Designing a minibinder against the biopolymer transporter Tol

The target was a bacterial protein annotated as biopolymer transporter Tol, possibly a single domain of it. Its binding site consisted of several β-strands and the adjoining loops.

Target sequence: MQTPKSKVFWLAGVEVATGKGIRYPIQRQHWSVHFNLSPDGKRFAGDGGGPRSVAAPGNGQWIYLFTPRGRELQVEKLVDLRNHDYRLEPNVTFTPDGKWVVFRSNMHGGSHVYAVEVAPAP

Starting binder, 64 residues: MSEVEKRIRRALRISDKSGFYNIRFRSLEEAQEFFERVGMDPEEDGMREIYEQQKAEDAARAAA

Modelled complex:
């Protein structure tokens, strides 16, 4: 299990250069089952949730990218997971170089591994 | 280019609108190396089931 305790309301992080603890509120529609921090510590990915997920109800079914802006998160929708059955958790994970978000999904019938490219951090 | 990125770029592209790829593996060993390099757990994250599903799909396509 790799989730922070506060994944359903905010993400807790520590900025590496300063050591300062930071909390970012997450809007209900973006609540996710798993979150993953980018290798440079500056962005998060989330995998949304289905109707039986701990994130339900009211959240979307997307791979999300969260980019801190001040004390808020800018949110991007990377992959539409409307056809994904969340009994298989996507388990979203950045690649080591931070250029890709990897996840698993059954959205095309059967379980597969996918990667989606992410823009460089600002 | 990292080994992970090389593997992703050889994968099947699924969308012209974004860098969205279905990653396919030539062997179970290759799948395990990929999972380990990205930080997924081969057993907990279902590597074997994913690989076996890929093989079943490839076999079905060849029979069609």
């Amino acid at each position: 299990m790799q989730t922070p305790k506060s994944k359903v309301f905010w993400l807790a992080g520590v900025e590496v250069a300063t050591g300062k603890g930071i909390r970012y509120p997450i809007q209900r529609q973006h609540w996710s089952v798993h979150f993953n921090l980018s290798p440079d510590g500056k962005r998060f990915a989330g995998d949304g949730g289905g109707p039986r997920s701990v994130a339900a109800p009211g959240n979307g079914q997307w791979i999300y990218l969260f980019t801190p802006r001040g004390r808020e998160l800018q949110v991007e929708k990377l992959v539409d997971l409307r056809n994904h059955d969340y009994r298989l958790e996507p388990n979203v994970t950045f690649t080591p170089d931070g250029k890709w978000v990897v996840f698993r999904s059954n959205m095309h019938g059967g379980s597969h591994v996918y990667a989606v490219e992410v823009a460089p951090a600002p | 280019m990292s080994e992970v990125e090389k593997r992703i770029r050889r994968a099947l592209r699924i969308s012209d609108k974004s860098g969205f790829y279905n990653i396919r593996f030539r062997s179970l060993e290759e799948a395990q190396e990929f999972f380990e390099r990205v930080g997924m757990d081969p057993e907990e994250d279902g590597m074997r089931e994913i690989y076996e599903q890929q093989k079943a799909e490839d076999a079905a396509r060849a029979a069609a």

Nothing here was measured; every structure and outcome was a computed prediction.

In the starting model, binder residues 19 to 23 ran alongside target residues Val113 to Glu117, joined to them by backbone hydrogen bonds. The binder's first helix lay against target Thr95 and Trp100, its second against Val102 and Val113, and its third against Gly110 to Val113. Each new design was made from the running best, initially this starting binder, and compared with it.

Predicted affinity after Gly46Glu and Ile50Leu was reduced. Binder Gly46 had grazed target Arg104, while Ile50, in the third helix, had rested against Arg104 and Ser111 to Val113. The variant could not be placed reliably, so its new contacts were unknown.

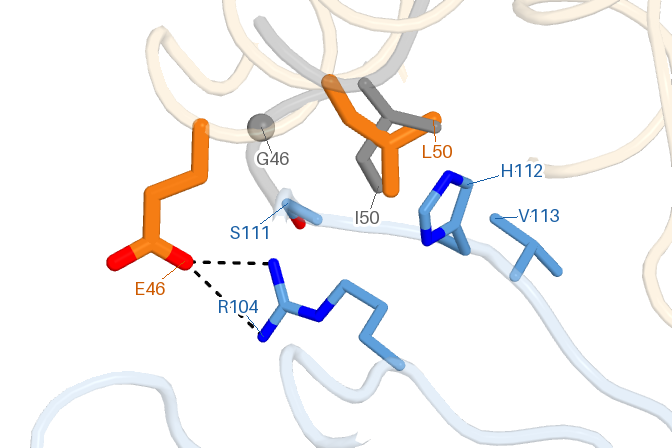
Gly46Glu and Ile50Leu near target Arg104 and Ser111 to Val113, with old side chains gray, new ones orange and target residues blue. Here and below, any dashes link polar atoms that lie close in one sampled model; only those that persist from model to model count as bonds in the text.

Bearing Glu5Tyr and Asp45Ala, the binder was predicted to bind less strongly. In the first helix, Tyr5 gained a hydrogen bond to target Trp100 but gave up the salt bridge to Lys99. In a binder loop, Ala45 lost the hydrogen bond to target Asn91. The salt bridge from binder Arg9 to target Glu117 also disappeared, so the polar losses plausibly outweighed the gain.

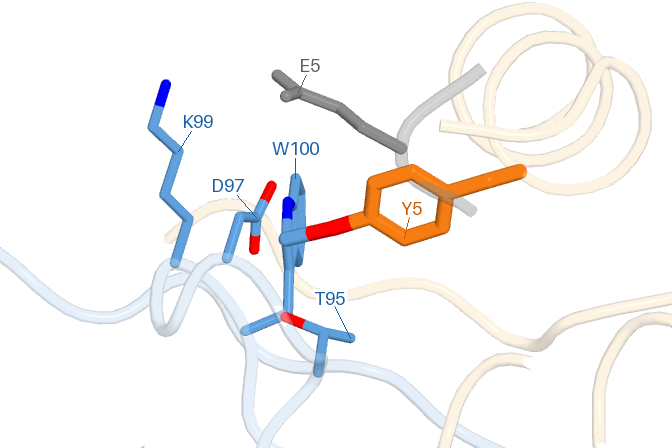
Glu5Tyr with target Thr95, Asp97, Lys99 and Trp100.

The binder with Ser2Arg and Gly19Lys was expected to bind less avidly than the running best. Binder Ser2 had only brushed target Asp97, and Gly19 had formed a backbone hydrogen bond with target Glu117. Positive charges near these acids might have seemed attractive, but no dependable model emerged to show any such pairing.

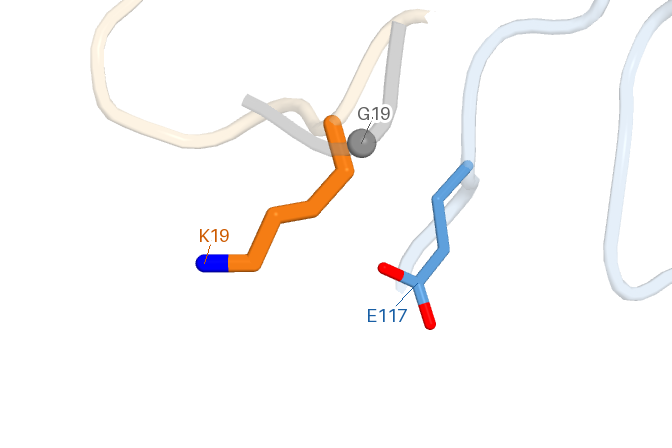
Gly19Lys beside target Glu117.

The Gly19Ser and Phe34Met variant seemed likely, by prediction, to bind far less tightly. Binder Gly19 had led into the paired strand, and Phe34, in the second helix, had covered target Val102. Losing glycine's backbone freedom or the aromatic ring could have mattered, but the new arrangement was too uncertain to tell.

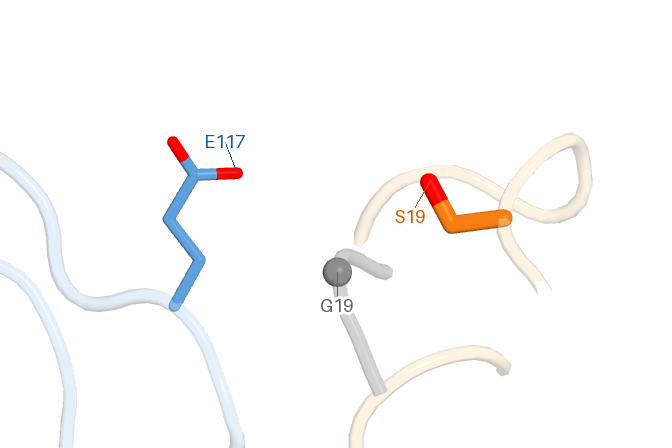
Gly19Ser near target Glu117, with the variant laid onto the earlier design's pose.

Computed affinity after Val38Phe and Ile50Val was greatly reduced. Binder Val38, in the second helix, had lightly touched target Thr93 to Pro96 and Val102. A phenyl ring may have crowded that spot, while valine at 50 offered less surface to target Val113. No trustworthy complex was available to check either idea.

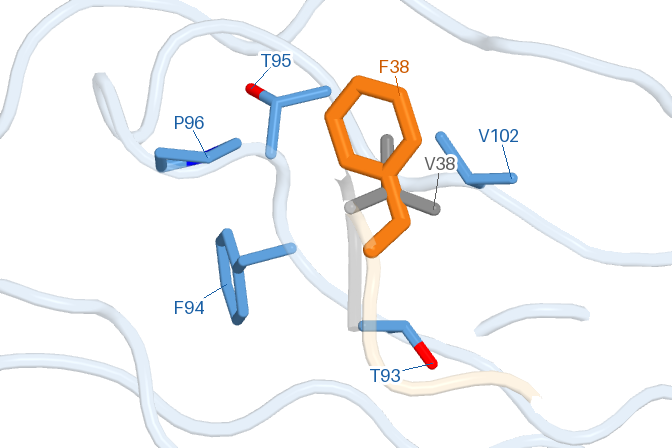
Val38Phe with target Thr93 to Pro96 and Val102.

Bearing Asp45Tyr and Gln53Ser, the binder was predicted to bind far more strongly and became the running best. Where Asp45 had hydrogen-bonded to target Asn91, Tyr45 lay against that residue and bonded to the backbone of target Val92, keeping its own backbone bond to Arg104. In the third helix, Ser53 retained glutamine's contact with target Gly110 and added packing and a hydrogen bond at Ser111, the latter to its backbone. Hydroxyl groups apparently suited the exposed target backbone, despite a lost bond between binder Glu57 and target His112. Neither mutation could be credited alone.

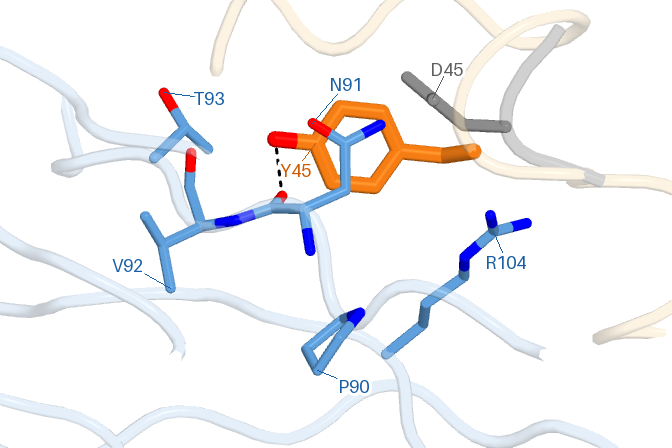
Asp45Tyr with target Pro90 to Thr93 and Arg104.

The binder with Ile23Val and Met40Leu was expected to bind more avidly, and both mutations were carried forward. Val23 preserved the backbone pairing with target Val113 and exchanged contact with Ala115 for Tyr114. Loop residue 40 moved from target Val102 to Thr93. Binder Tyr45 also reached target Phe103 and the backbone of Pro90, suggesting that modest hydrophobic changes let the interface settle more closely.

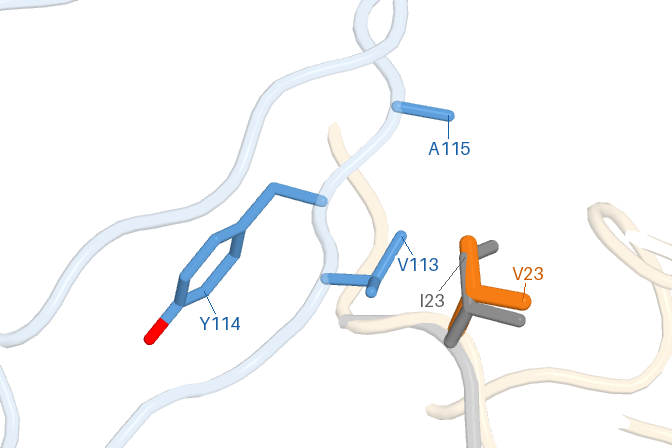
Ile23Val with target Val113, Tyr114 and Ala115.

The Tyr21Phe, Tyr45Leu and Glu49Gln variant was modelled as likely to bind far less tightly. Binder Tyr21 had leaned on target Trp100, and Glu49, in the third helix, on target Ser111. The variant's placement was unresolved, but leucine lacked the ring and hydroxyl with which Tyr45 had engaged target Pro90, Asn91 and Phe103.

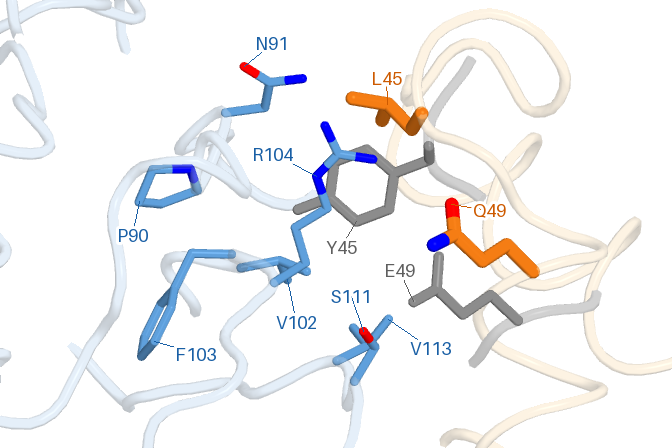
Tyr45Leu and Glu49Gln with target Pro90, Asn91, Phe103, Arg104 and Ser111.

Predicted affinity after Arg24Leu, Tyr45Leu and Glu49Phe fell sharply. Binder Arg24 had made only marginal contact with target His112. Without a reliable complex, the repeated loss of Tyr45 was a reasonable suspect, although two charged residues had also become hydrophobic.

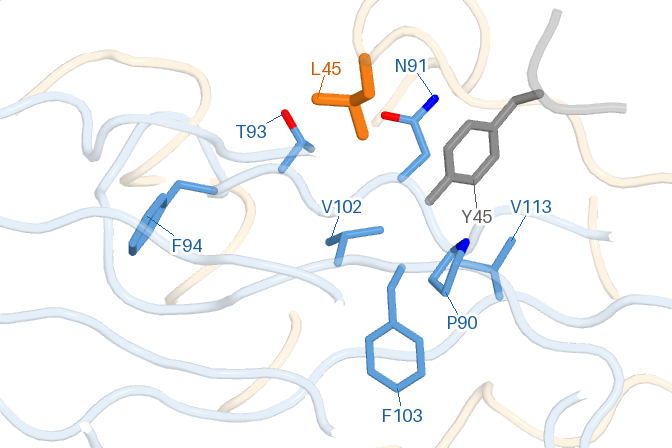
Tyr45Leu near target Pro90, Asn91 and Phe103, with the variant laid onto the earlier design's pose.

Bearing Asn22Val, Tyr45Ile and Glu49Leu, the binder was predicted to bind much less strongly. In the binder's strand, Asn22 had hydrogen-bonded to the backbone of target Val113, which a valine side chain could not do. Isoleucine likewise lacked tyrosine's hydroxyl. Lost hydrogen bonds offered a plausible explanation, though the new contacts remained undefined.

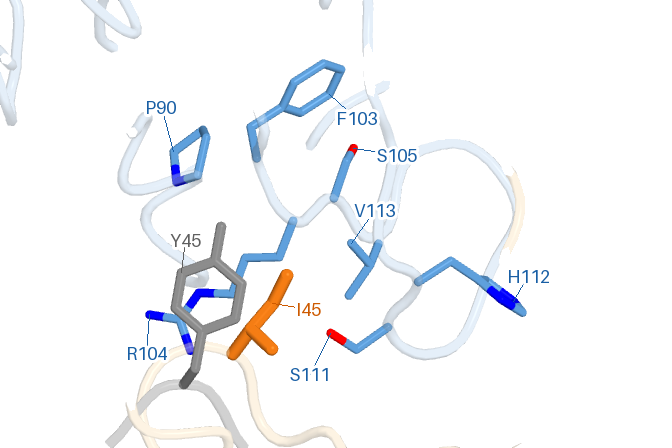
Tyr45Ile near target Pro90, Phe103 and Arg104, with the variant laid onto the earlier design's pose.

The binder with Glu5Val, Tyr21Val and Gly46Trp was expected to bind far less avidly. Binder Glu5 and Tyr21 had both touched target Trp100, and Glu5 had paired with Lys99. The valines may have uncovered Trp100, and tryptophan at 46 may have crowded target Arg104, but no convincing binding mode was found.

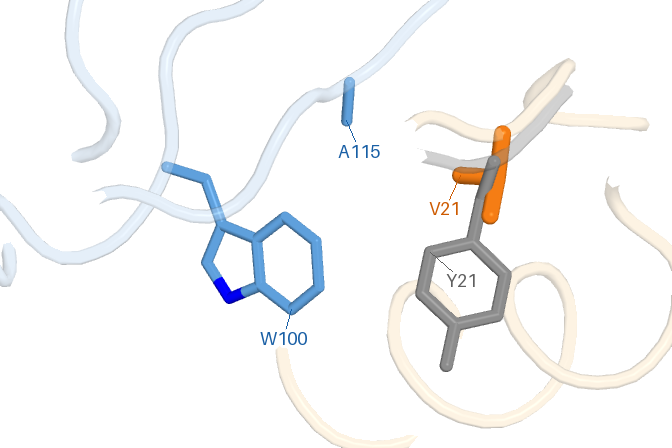
Tyr21Val with target Trp100 and Ala115.

The Val23Glu and Leu40Ile variant seemed likely, by computation, to bind far less tightly. Binder Val23 had sat against target Val113 and Tyr114, where burying a carboxylate would probably be costly. Isoleucine at 40 also changed the shape facing target Thr93, and the uncertain model could not separate these effects.

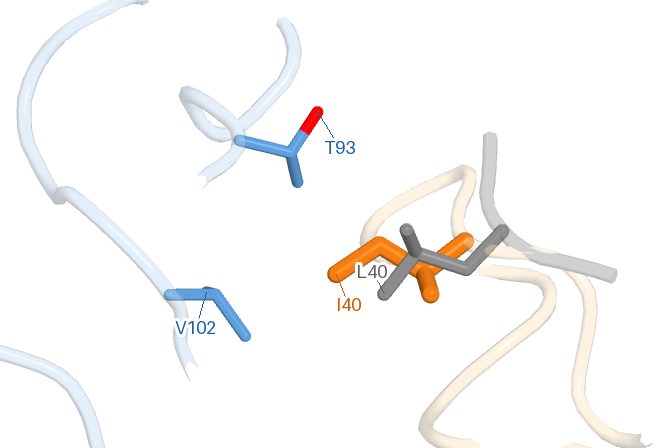
Leu40Ile near target Thr93 and Val102, with the variant laid onto the earlier design's pose.

Predicted affinity after Val4Ile, Ala11Gly and Met47Ala improved, making this design the running best. In the first helix, the longer Ile4 kept contact with target Thr95 and reached Pro96, whose ring suited a nonpolar partner. Binder positions 11 and 47 had no persistent target contact before or after, so contacts did not explain any part they played. The gain came even though binder Glu49 left target Ser111 and Glu5 approached the like charge of target Glu117.

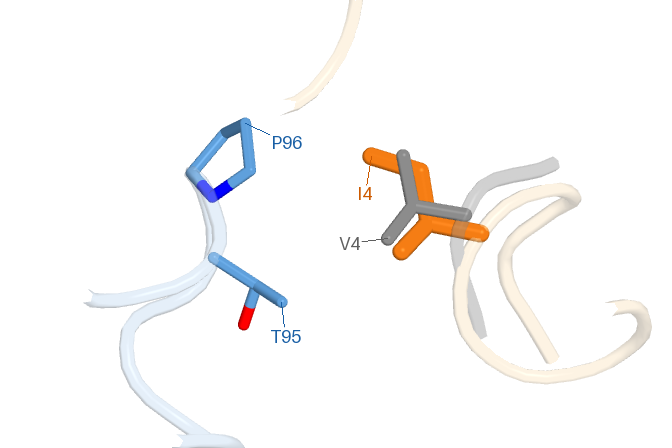
Val4Ile with target Thr95 and Pro96.

Bearing Gly19Pro, Glu44Pro and Ser53Met, the binder was predicted to bind far less strongly. Pro19 kept the backbone bond to target Glu117 and added packing there, while loop residue 44 lost its faint contact with Arg104. Met53 touched target Leu88 and Ser111 but forfeited serine's hydrogen bond. Binder Asn22 and Tyr45 also lost their bonds to the backbones of target Val113 and Pro90, respectively. The added packing apparently did not compensate.

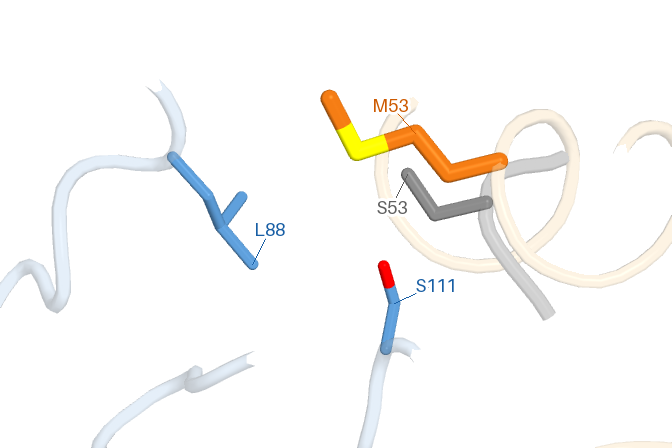
Ser53Met with target Leu88 and Ser111, with the old binder laid onto the new pose.

The binder with Gly19Lys, Tyr21Met and Ile50Arg was expected to bind much less avidly. These mutations removed the ring beside target Trp100 and put a long, charged side chain where Ile50 had met target Ser111 and Val113. Either change, or the lost glycine, could have contributed, but the complex was poorly defined.

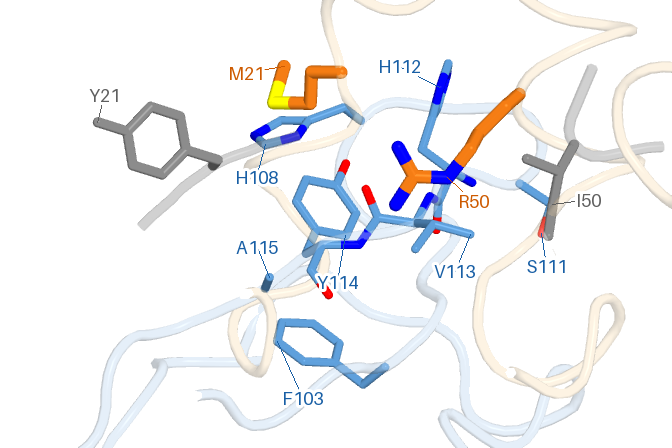
Ile50Arg and Tyr21Met near target Phe103 and Ser111 to Ala115, with the variant laid onto the earlier design's pose.

The Arg9Val and Ser53Tyr variant was modelled as likely to bind far less tightly. Binder Arg9, in the first helix, had lain against target Trp100 and formed a salt bridge with Glu117. Valine could not supply that charge, and tyrosine may have been too large for serine's place beside target Gly110 and Ser111. No reliable placement confirmed either inference.

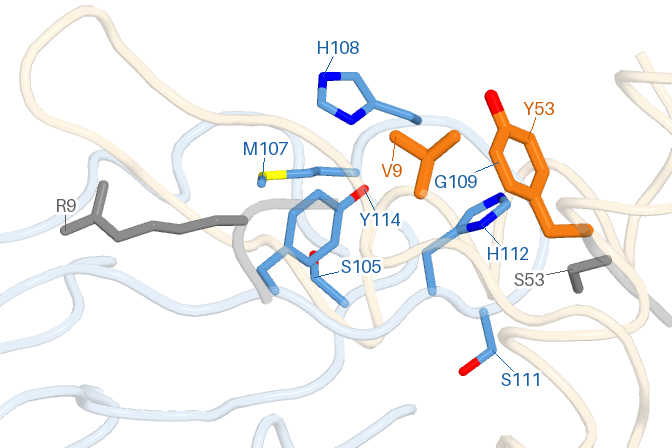
Arg9Val and Ser53Tyr with target Met107 to Gly109, Ser111 and His112, with the variant laid onto the earlier design's pose.

The overall best design carried Val4Ile, Ala11Gly, Ile23Val, Met40Leu, Asp45Tyr, Met47Ala and Gln53Ser. It was predicted to bind far better than the start, with a confidently modelled interface.

Final sequence: MSEIEKRIRRGLRISDKSGFYNVRFRSLEEAQEFFERVGLDPEEYGAREIYESQKAEDAARAAA

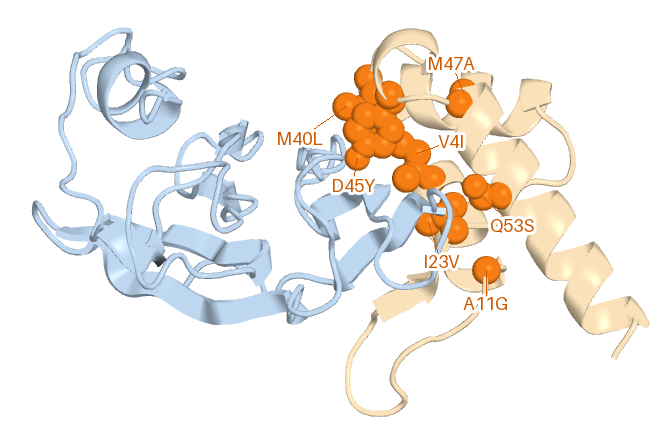
The whole final complex, with the target pale blue, the binder pale orange and side chains that differ from the start as orange spheres.

The predictions favored a binder that paired its backbone with target Val113, Ala115 and Glu117 through Val23, Tyr21 and Gly19, supported by aromatic Phe20 and polar Asn22. Around this strand, they favored nonpolar binder side chains: Ile4 at target Thr95 and Pro96, Ile8 at Trp100, Phe34 at Val102, Val38 and Leu40 at Thr93, and Phe35 and Ile50 at Val113. The preferred polar contacts came from binder Arg9, opposite target Glu117, and from two hydroxyl-bearing residues that bonded to the target backbone, a large Tyr45 and a small Ser53.

The predictions disfavored designs that replaced binder Gly19, Tyr21 or Ile50, put an aliphatic residue at 45 or a charge at 23, or added bulk at 38, 46 or 53. Because every design combined mutations, these preferences remained inferences about the individual positions.